# Designing a nanobody against a GIY-YIG nuclease family protein

The target is a GIY-YIG nuclease family protein from Streptomyces.

Target sequence: MRVQGRAREEVRAFLSEDGFREHRLYVLEIAGSHPHIKIGYSSDPWGRLTQHIGEMNRWYHTLIRAHVSEPLSDKHSGRQAEDRAHSFMRRLYPVAAPSSRETFMGTDFNAGTACVDVAVSLTKYPACA

Starting nanobody, numbered sequentially along its chain: QVQLVESGGGLVQAGGSLRLSCAASGFDASEYAIRWYRQAPGKEREWVAAISNPGNPTYYADSVKGRFTISRDNAKNTVYLQMNSLKPEDTAVYYCNVYIQEGGLFSKPYWGQGTQVTVSA

A model of the two together, with the target as the first chain:
Amino acid sequence: MRVQGRAREEVRAFLSEDGFREHRLYVLEIAGSHPHIKIGYSSDPWGRLTQHIGEMNRWYHTLIRAHVSEPLSDKHSGRQAEDRAHSFMRRLYPVAAPSSRETFMGTDFNAGTACVDVAVSLTKYPACA
Amino acid sequence: QVQLVESGGGLVQAGGSLRLSCAASGFDASEYAIRWYRQAPGKEREWVAAISNPGNPTYYADSVKGRFTISRDNAKNTVYLQMNSLKPEDTAVYYCNVYIQEGGLFSKPYWGQGTQVTVSA
Repeated sequence: MRVQGRAREEVRAFLSEDGFREHRLYVLEIAGSHPHIKIGYSSDPWGRLTQHIGEMNRWYHTLIRAHVSEPLSDKHSGRQAEDRAHSFMRRLYPVAAPSSRETFMGTDFNAGTACVDVAVSLTKYPACA
Repeated sequence: QVQLVESGGGLVQAGGSLRLSCAASGFDASEYAIRWYRQAPGKEREWVAAISNPGNPTYYADSVKGRFTISRDNAKNTVYLQMNSLKPEDTAVYYCNVYIQEGGLFSKPYWGQGTQVTVSA
């Protein structure tokens, strides 16, 4: 309850700087009985983060750090960057087999942040012909 | 206080080399991914290279692969960008960047002031 309220307040404060309708990747560091990193994409970061916080509370998990990438131009770019970020994470942590493709156990938040931002950069600044 | 200070820029002939330094203070750079960006006049800032953890994996933009090498010296809390075979199109202000969470839920970007690299034909 209190953790959810604080997390929602901080998401609101963050989004007042960046707006609500942008394609972004995110990294969530989740504490609790099964600590993990979640790496995902959304065209609605407020709604998606709020949904994740709600799910965490039902499972007695706590969001302790979050990162939101610079924006991408569209859904296609967002999904491409997400796939790249997941691939980079699997290369760094090949034995961390998650229950879903976006969840990484036994991994480092800062490494996740780097994988996301590199993936976004590669998608945003491709080599041109 | 988180601070990044770039140095090592200058004027160099095409084909030459420069080594940039990004000195970090107020945090342990070995725990974070450090990235180099550059910005030419009238252009958007673009990503160049990154060094991350664990194991110091490195990543490069296609335009600099094979010419630039990112590395770090954790004892000096410093990240380097070795730039070889420089071209006039590498002319830009070079910045290093880190995302750090301080007190709040979200990580925030920190940038240095930049160092100018000018490559003459």

Nothing here has been tested at the bench: all structures and effects on binding are a model's predictions.

## CDR3 and the target's strand

What happens when the binder's CDR3 takes Y99L/S107Y? The variant ranks far lower than the start, which remains the working design. Originally, binder Y99 rests against target H67, while binder S107 hydrogen-bonds to H67 and pairs its backbone with target A66, on a strand. The variant cannot be placed on the target with confidence. A tyrosine may be too bulky at 107, or the ring at 99 may be needed; this round cannot separate the two.

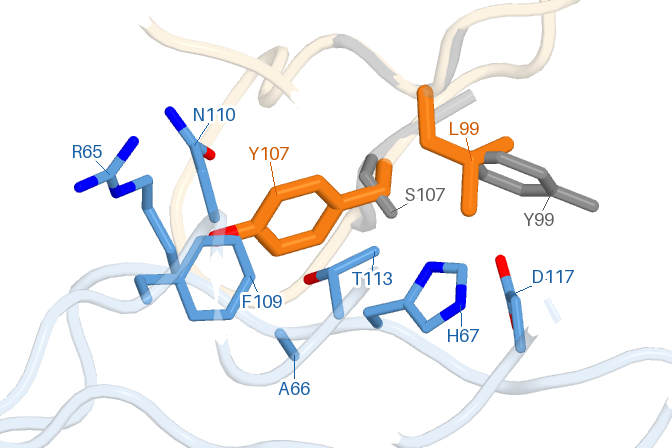
Y99L/S107Y laid onto the earlier design's pose near target A66, H67 and F109, with old side chains gray, new ones orange and target residues blue. Only one of the repeated predictions is pictured each time, with dashes for its possible hydrogen bonds; only those that persist from model to model count as bonds in the text.

## CDR1, CDR2 and the target's helical face

How does S52L, in CDR2, fare? It ranks higher and becomes the working design. The serine only grazes target A111 and A114, whereas leucine lies against A114, C115 and V118. These helix residues form a largely nonpolar patch, so the gain probably comes from covering it with a longer hydrophobic side chain.

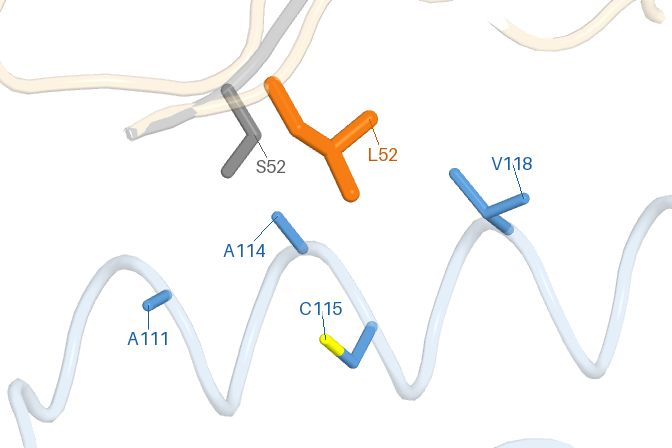
S52L beside target A111, A114, C115 and V118.

What does A50Y do in the same loop? The ranking holds about level, and A50 stays. Alanine hardly reaches target V118; tyrosine presses against D117 and V118 and hydrogen-bonds to S121. Meanwhile, the binder's framework residue E46 loses touch with target Y125. That loss may offset the gains, and new contacts evidently need not improve a design.

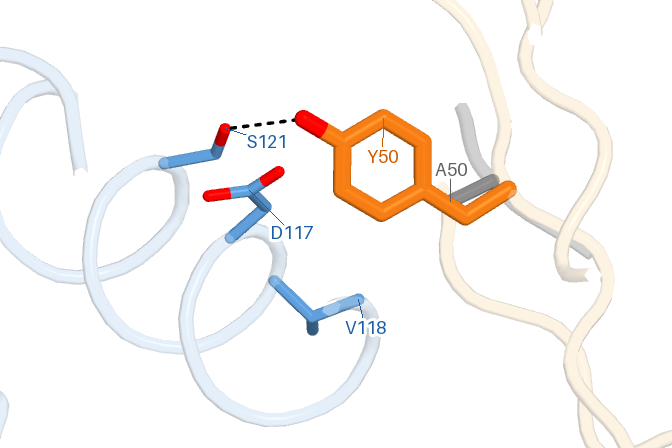
A50Y beside target D117, V118 and S121.

How does the model judge Y32E, in CDR1? It finds the variant less likely to bind, so Y32 is kept. The tyrosine leans on target N110, which glutamate only brushes. A flexible, charged side chain is probably a poor substitute for that broad ring. Elsewhere, contact with target V118 passes from binder L52 to binder W47.

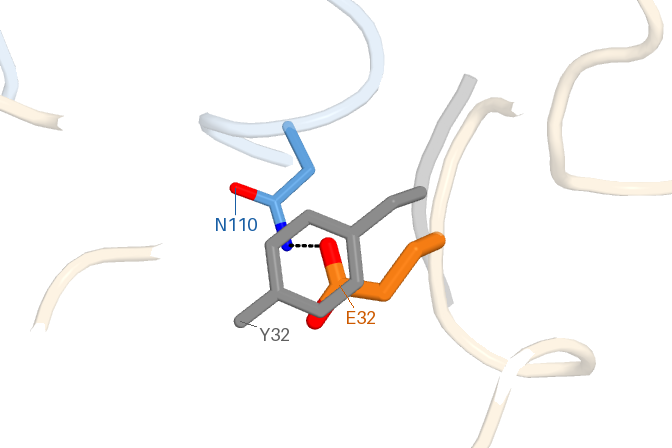
Y32E beside target N110.

Where does L52S/N53G leave the design? It ranks far lower, and both mutations are dropped. Binder position 52 gives up its packing on target A114, C115 and V118, and merely skims A114. Binder N53 lies loosely by target L92, D108, N110 and A111; glycine just grazes A114.

Other contacts shift too: binder R35 and Y37 gain polar links to target E70, and binder Y59 meets target L122, while binder R45 loses its backbone hydrogen bond to target Y125. Undoing the helpful leucine probably explains part of the fall, and glycine may loosen the loop further.

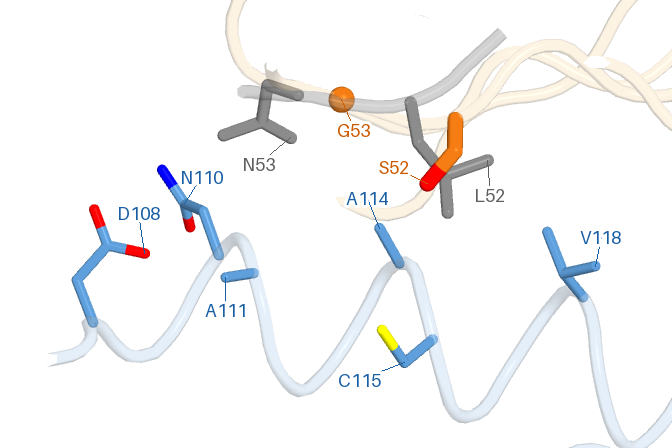
L52S/N53G near target D108, N110, A111, A114, C115 and V118.

What comes of Y32W/P54G, spanning CDR1 and CDR2? The calculation disfavors the pair, and the working design stands. Tryptophan keeps the contact with target N110. Binder P54, however, sits against target L92 and Y93, and glycine makes no lasting contact; binder L52 also slips off target V118. Losing proline's nonpolar surface and stiffness is a plausible cause, though the tryptophan may share the blame.

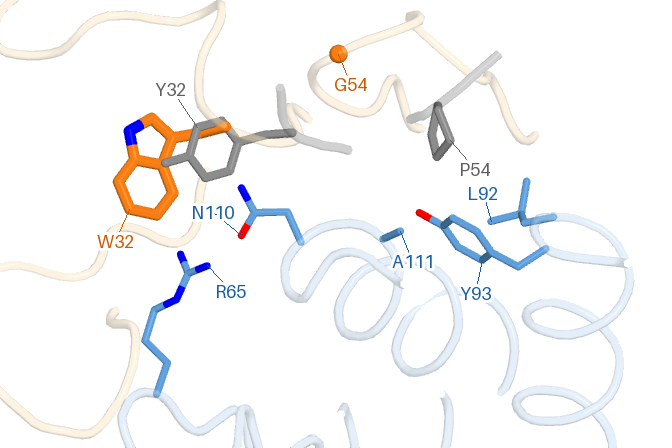
Y32W/P54G near target L92, Y93 and N110.

## CDR3 between strand and helix

Does Q101S, in CDR3, change the picture? The variant ranks about the same and is not carried forward. Serine rests against target R65 as glutamine does, suggesting that this spot needs no long side chain. Target V118 again trades binder L52 for W47, so that exchange need not be costly in itself.

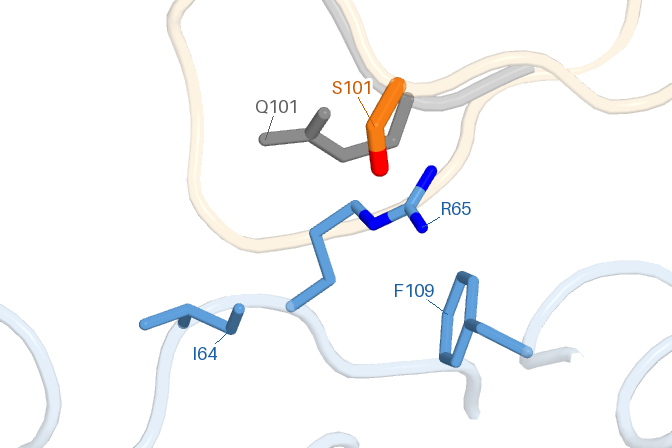
Q101S near target I64, R65 and F109.

What is the effect of F106Y/S107A, further along CDR3? By the model, this variant is far less likely to bind, and it is set aside. In the working design, binder F106 nestles among target E10, V11, F14, L49, A66 and V68, a mostly hydrophobic pocket between helices and strand. The mutations add a hydroxyl there and remove the one at binder 107, which can hydrogen-bond to target H67. No reliable pose emerges, so the new contacts are unknown.

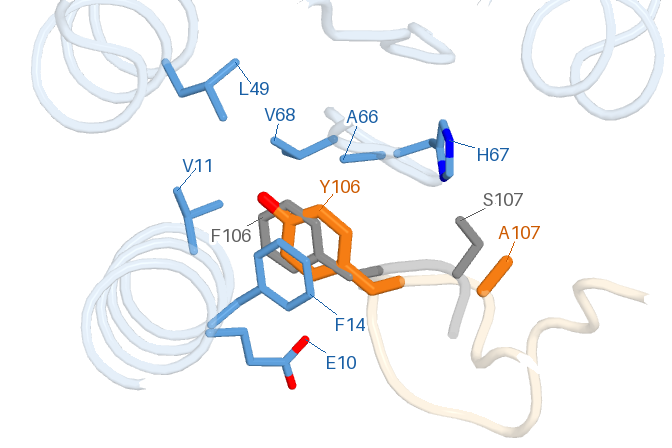
F106Y/S107A with target E10, V11, F14, L49, A66, H67 and V68.

And how does F106Y fare alone? It ranks lower, so phenylalanine stays. Tyrosine retains most of the pocket contacts but loses target L49, probably because a polar hydroxyl sits poorly in these greasy surroundings. The fall is smaller than in the previous round, which implies that S107A adds to the damage, at least alongside Y106.

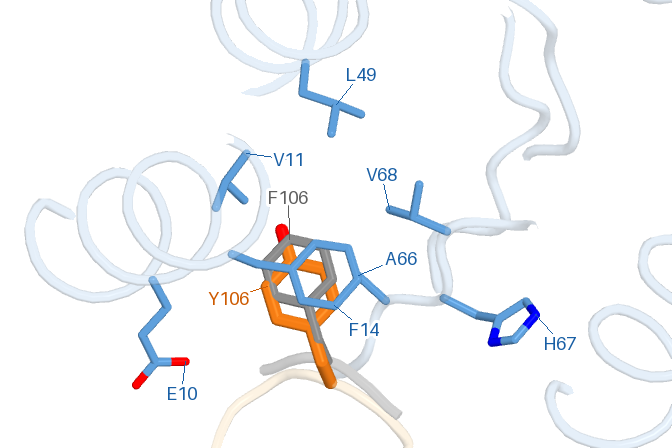
F106Y among target E10, V11, F14, L49, A66 and V68.

What does Q101N/S107T bring to this loop? The calculation favors it, and both mutations join L52 in the working design. Binder N101 keeps the contact with target R65. Binder T107 preserves the backbone pairing with target A66 and the hydrogen bond to H67, and now also touches F109. In CDR2, binder N53 gains a hydrogen bond to target D108.

Threonine keeps serine's hydroxyl, adds a methyl group and suits strand-like backbones, which makes it an appealing explanation. Neither mutation is tried alone, however, so the credit belongs to the pair.

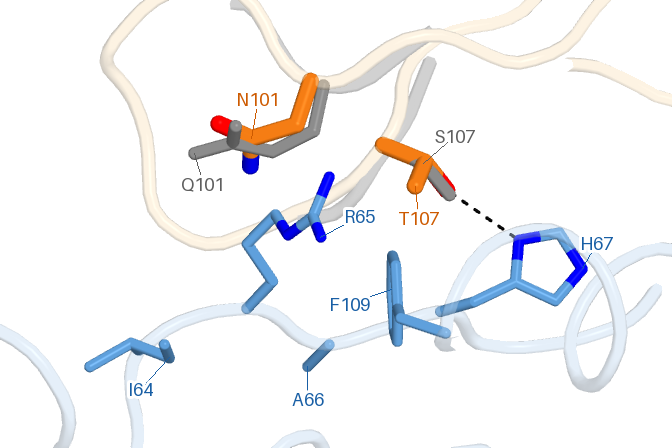
Q101N/S107T beside target R65, A66, H67 and F109.

## The rim of the interface

How does the design respond to E31D, in CDR1? Its ranking is essentially unchanged, and E31 remains. Both residues hydrogen-bond to target N110 through their own backbone, which probably explains why shortening the acidic side chain matters little.

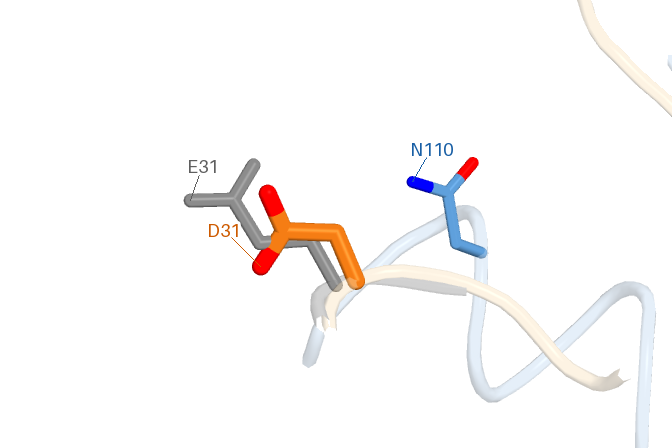
E31D beside target N110.

What follows from P57S/N101I, in CDR2 and CDR3? The variant ranks lower and is discarded. Serine gives up the proline's contact with target L92, while isoleucine keeps target R65 and adds F109. Binder Y37 gains a hydrogen bond to target E70, but three other binder residues lose target partners: N53 loses D108, P54 loses Y93 and L105 loses L63. Both loops seem to settle differently, and either mutation could be responsible.

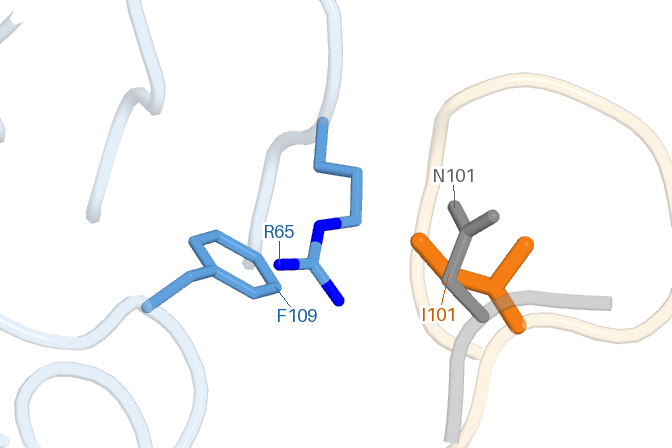
N101I beside target R65 and F109.

What if both CDR2 prolines are replaced, in P54I/P57L? The calculation shows no real preference, so the prolines are retained. Leucine at 57 still lies against target L92, while isoleucine at 54 trades L92 and Y93 for A111. Proline itself therefore seems dispensable. Set beside the rounds with glycine and serine here, this suggests that nonpolar contact is what counts, although all these variants carry paired mutations.

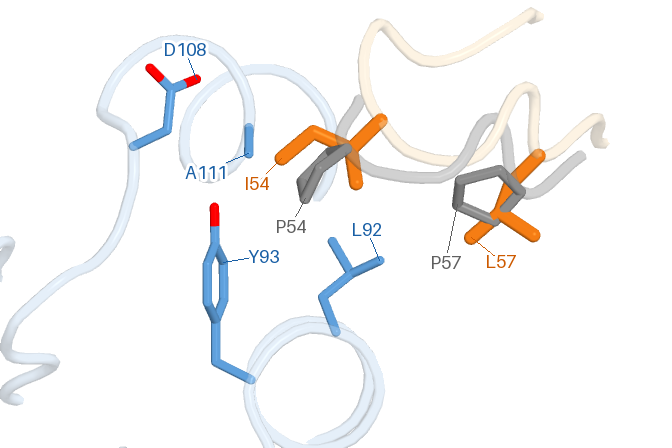
P54I/P57L near target L92, Y93, D108 and A111.

Does G55L, between those prolines, make a difference? The variant is about as likely to bind, by the model, and G55 stays. Neither residue holds a steady contact with the target, so the added hydrophobic side chain apparently has nothing to cover.

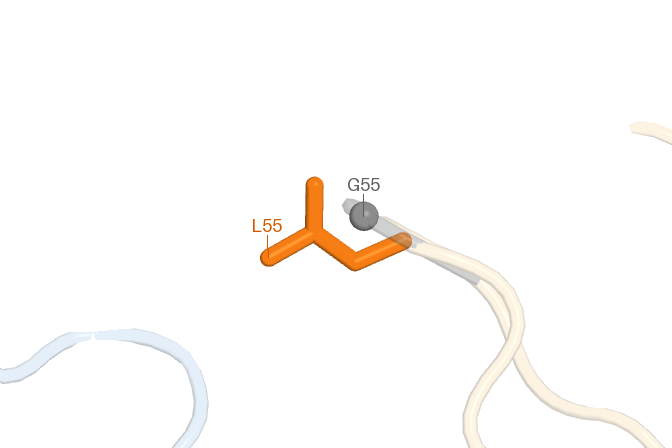
G55L, with no target residue close enough to be drawn.

## Around the CDR3 pocket

How is N101Y, in CDR3, received? It ranks far lower, and N101 is kept. Both side chains rest against target R65, so the contacts do not explain the drop. Since glutamine, serine and asparagine are all accommodated here, a large, rigid ring may strain the loop.

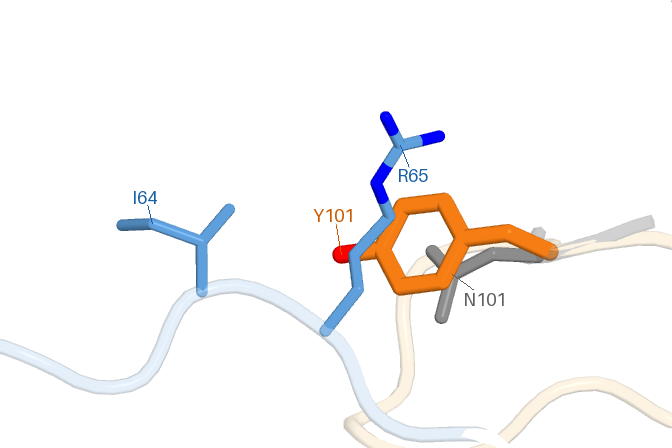
N101Y near target I64 and R65.

What does F106Y do now that N101 and T107 are in place? The calculation again disfavors it, and F106 stays. Tyrosine keeps target E10, A66 and V68 but loses V11, F14 and L49, all hydrophobic. The same outcome in two backgrounds strengthens the inference that this pocket prefers a ring without a hydroxyl.

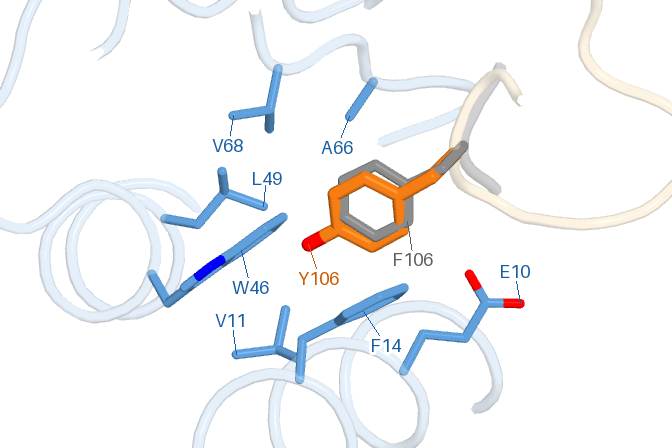
F106Y with target E10, V11, F14, W46, L49, A66 and V68.

Where does Y99F/L105Q, also in CDR3, land? By the model it is less likely to bind, and the working design is unchanged. Phenylalanine at 99 still rests against target H67. Binder L105 lies against target A7, E10, L63 and R65; glutamine instead touches V3 and A7 and hydrogen-bonds to the backbones of A7 and L63. The binder's backbone bonds to E10 and A66 survive, but its F106 loses target F14. The new polar bonds may not repay the lost packing, though removing the hydroxyl at 99 could also contribute.

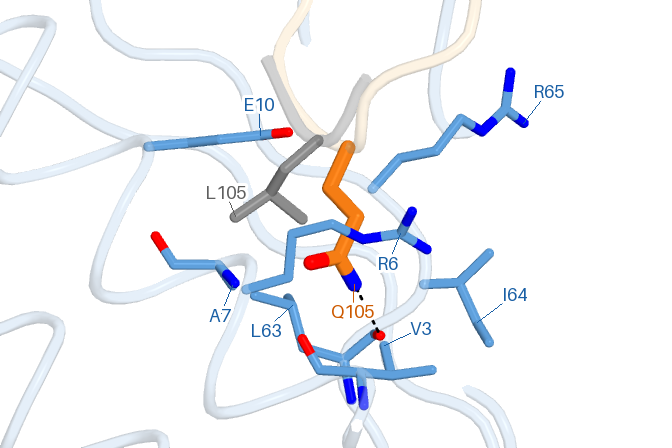
L105Q near target V3, A7, E10, L63 and R65.

## The resulting complex

The best design overall carries S52L/Q101N/S107T. It ranks far higher than the start, and its interface is predicted with moderate confidence.

Its sequence is: QVQLVESGGGLVQAGGSLRLSCAASGFDASEYAIRWYRQAPGKEREWVAAILNPGNPTYYADSVKGRFTISRDNAKNTVYLQMNSLKPEDTAVYYCNVYINEGGLFTKPYWGQGTQVTVSA

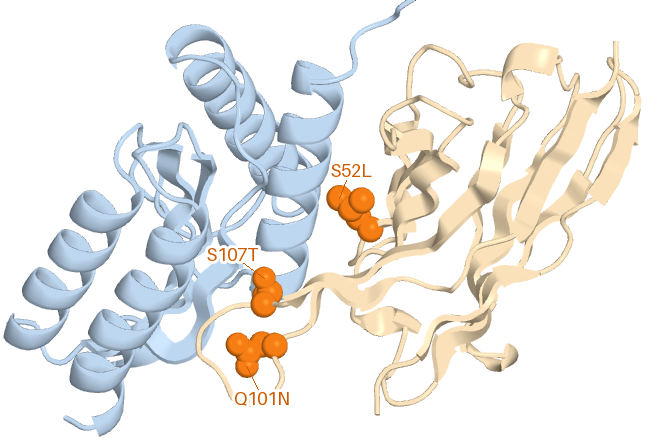
The whole final complex, with the target pale blue, the binder pale orange and side chains that differ from the start as orange spheres.

## What this target wants from a binder

The predictions favor a CDR3 that pairs its backbone with target A66 through binder positions 105 and 107, and places phenylalanine at 106 in the pocket lined by target V11, F14, L49 and V68. They favor a small hydroxyl-bearing residue at binder 107, beside target H67, and a modest polar one at 101, beside target R65; T107 with N101 is the best pairing tried. Binder L105 and Y99 are worth keeping, although each is changed only alongside another mutation.

On the helical face, the model prefers leucine to serine at binder 52, against target A114 and C115. It also appears to favor an aromatic ring at 32, against target N110, and nonpolar side chains at 54 and 57, near target L92. Binder R35 forms a salt bridge with target D117, and binder W47 covers target V118, S121, L122 and Y125, but neither is mutated, so their importance is untested.

The clearest things to avoid, by the calculation, are tyrosine at binder 101 or 106 and glutamate at 32. Paired mutations also cast doubt on tyrosine or alanine at 107, glycine at 53 or 54, and serine at 57. Extra bulk at 50 or 55 brings no predicted benefit.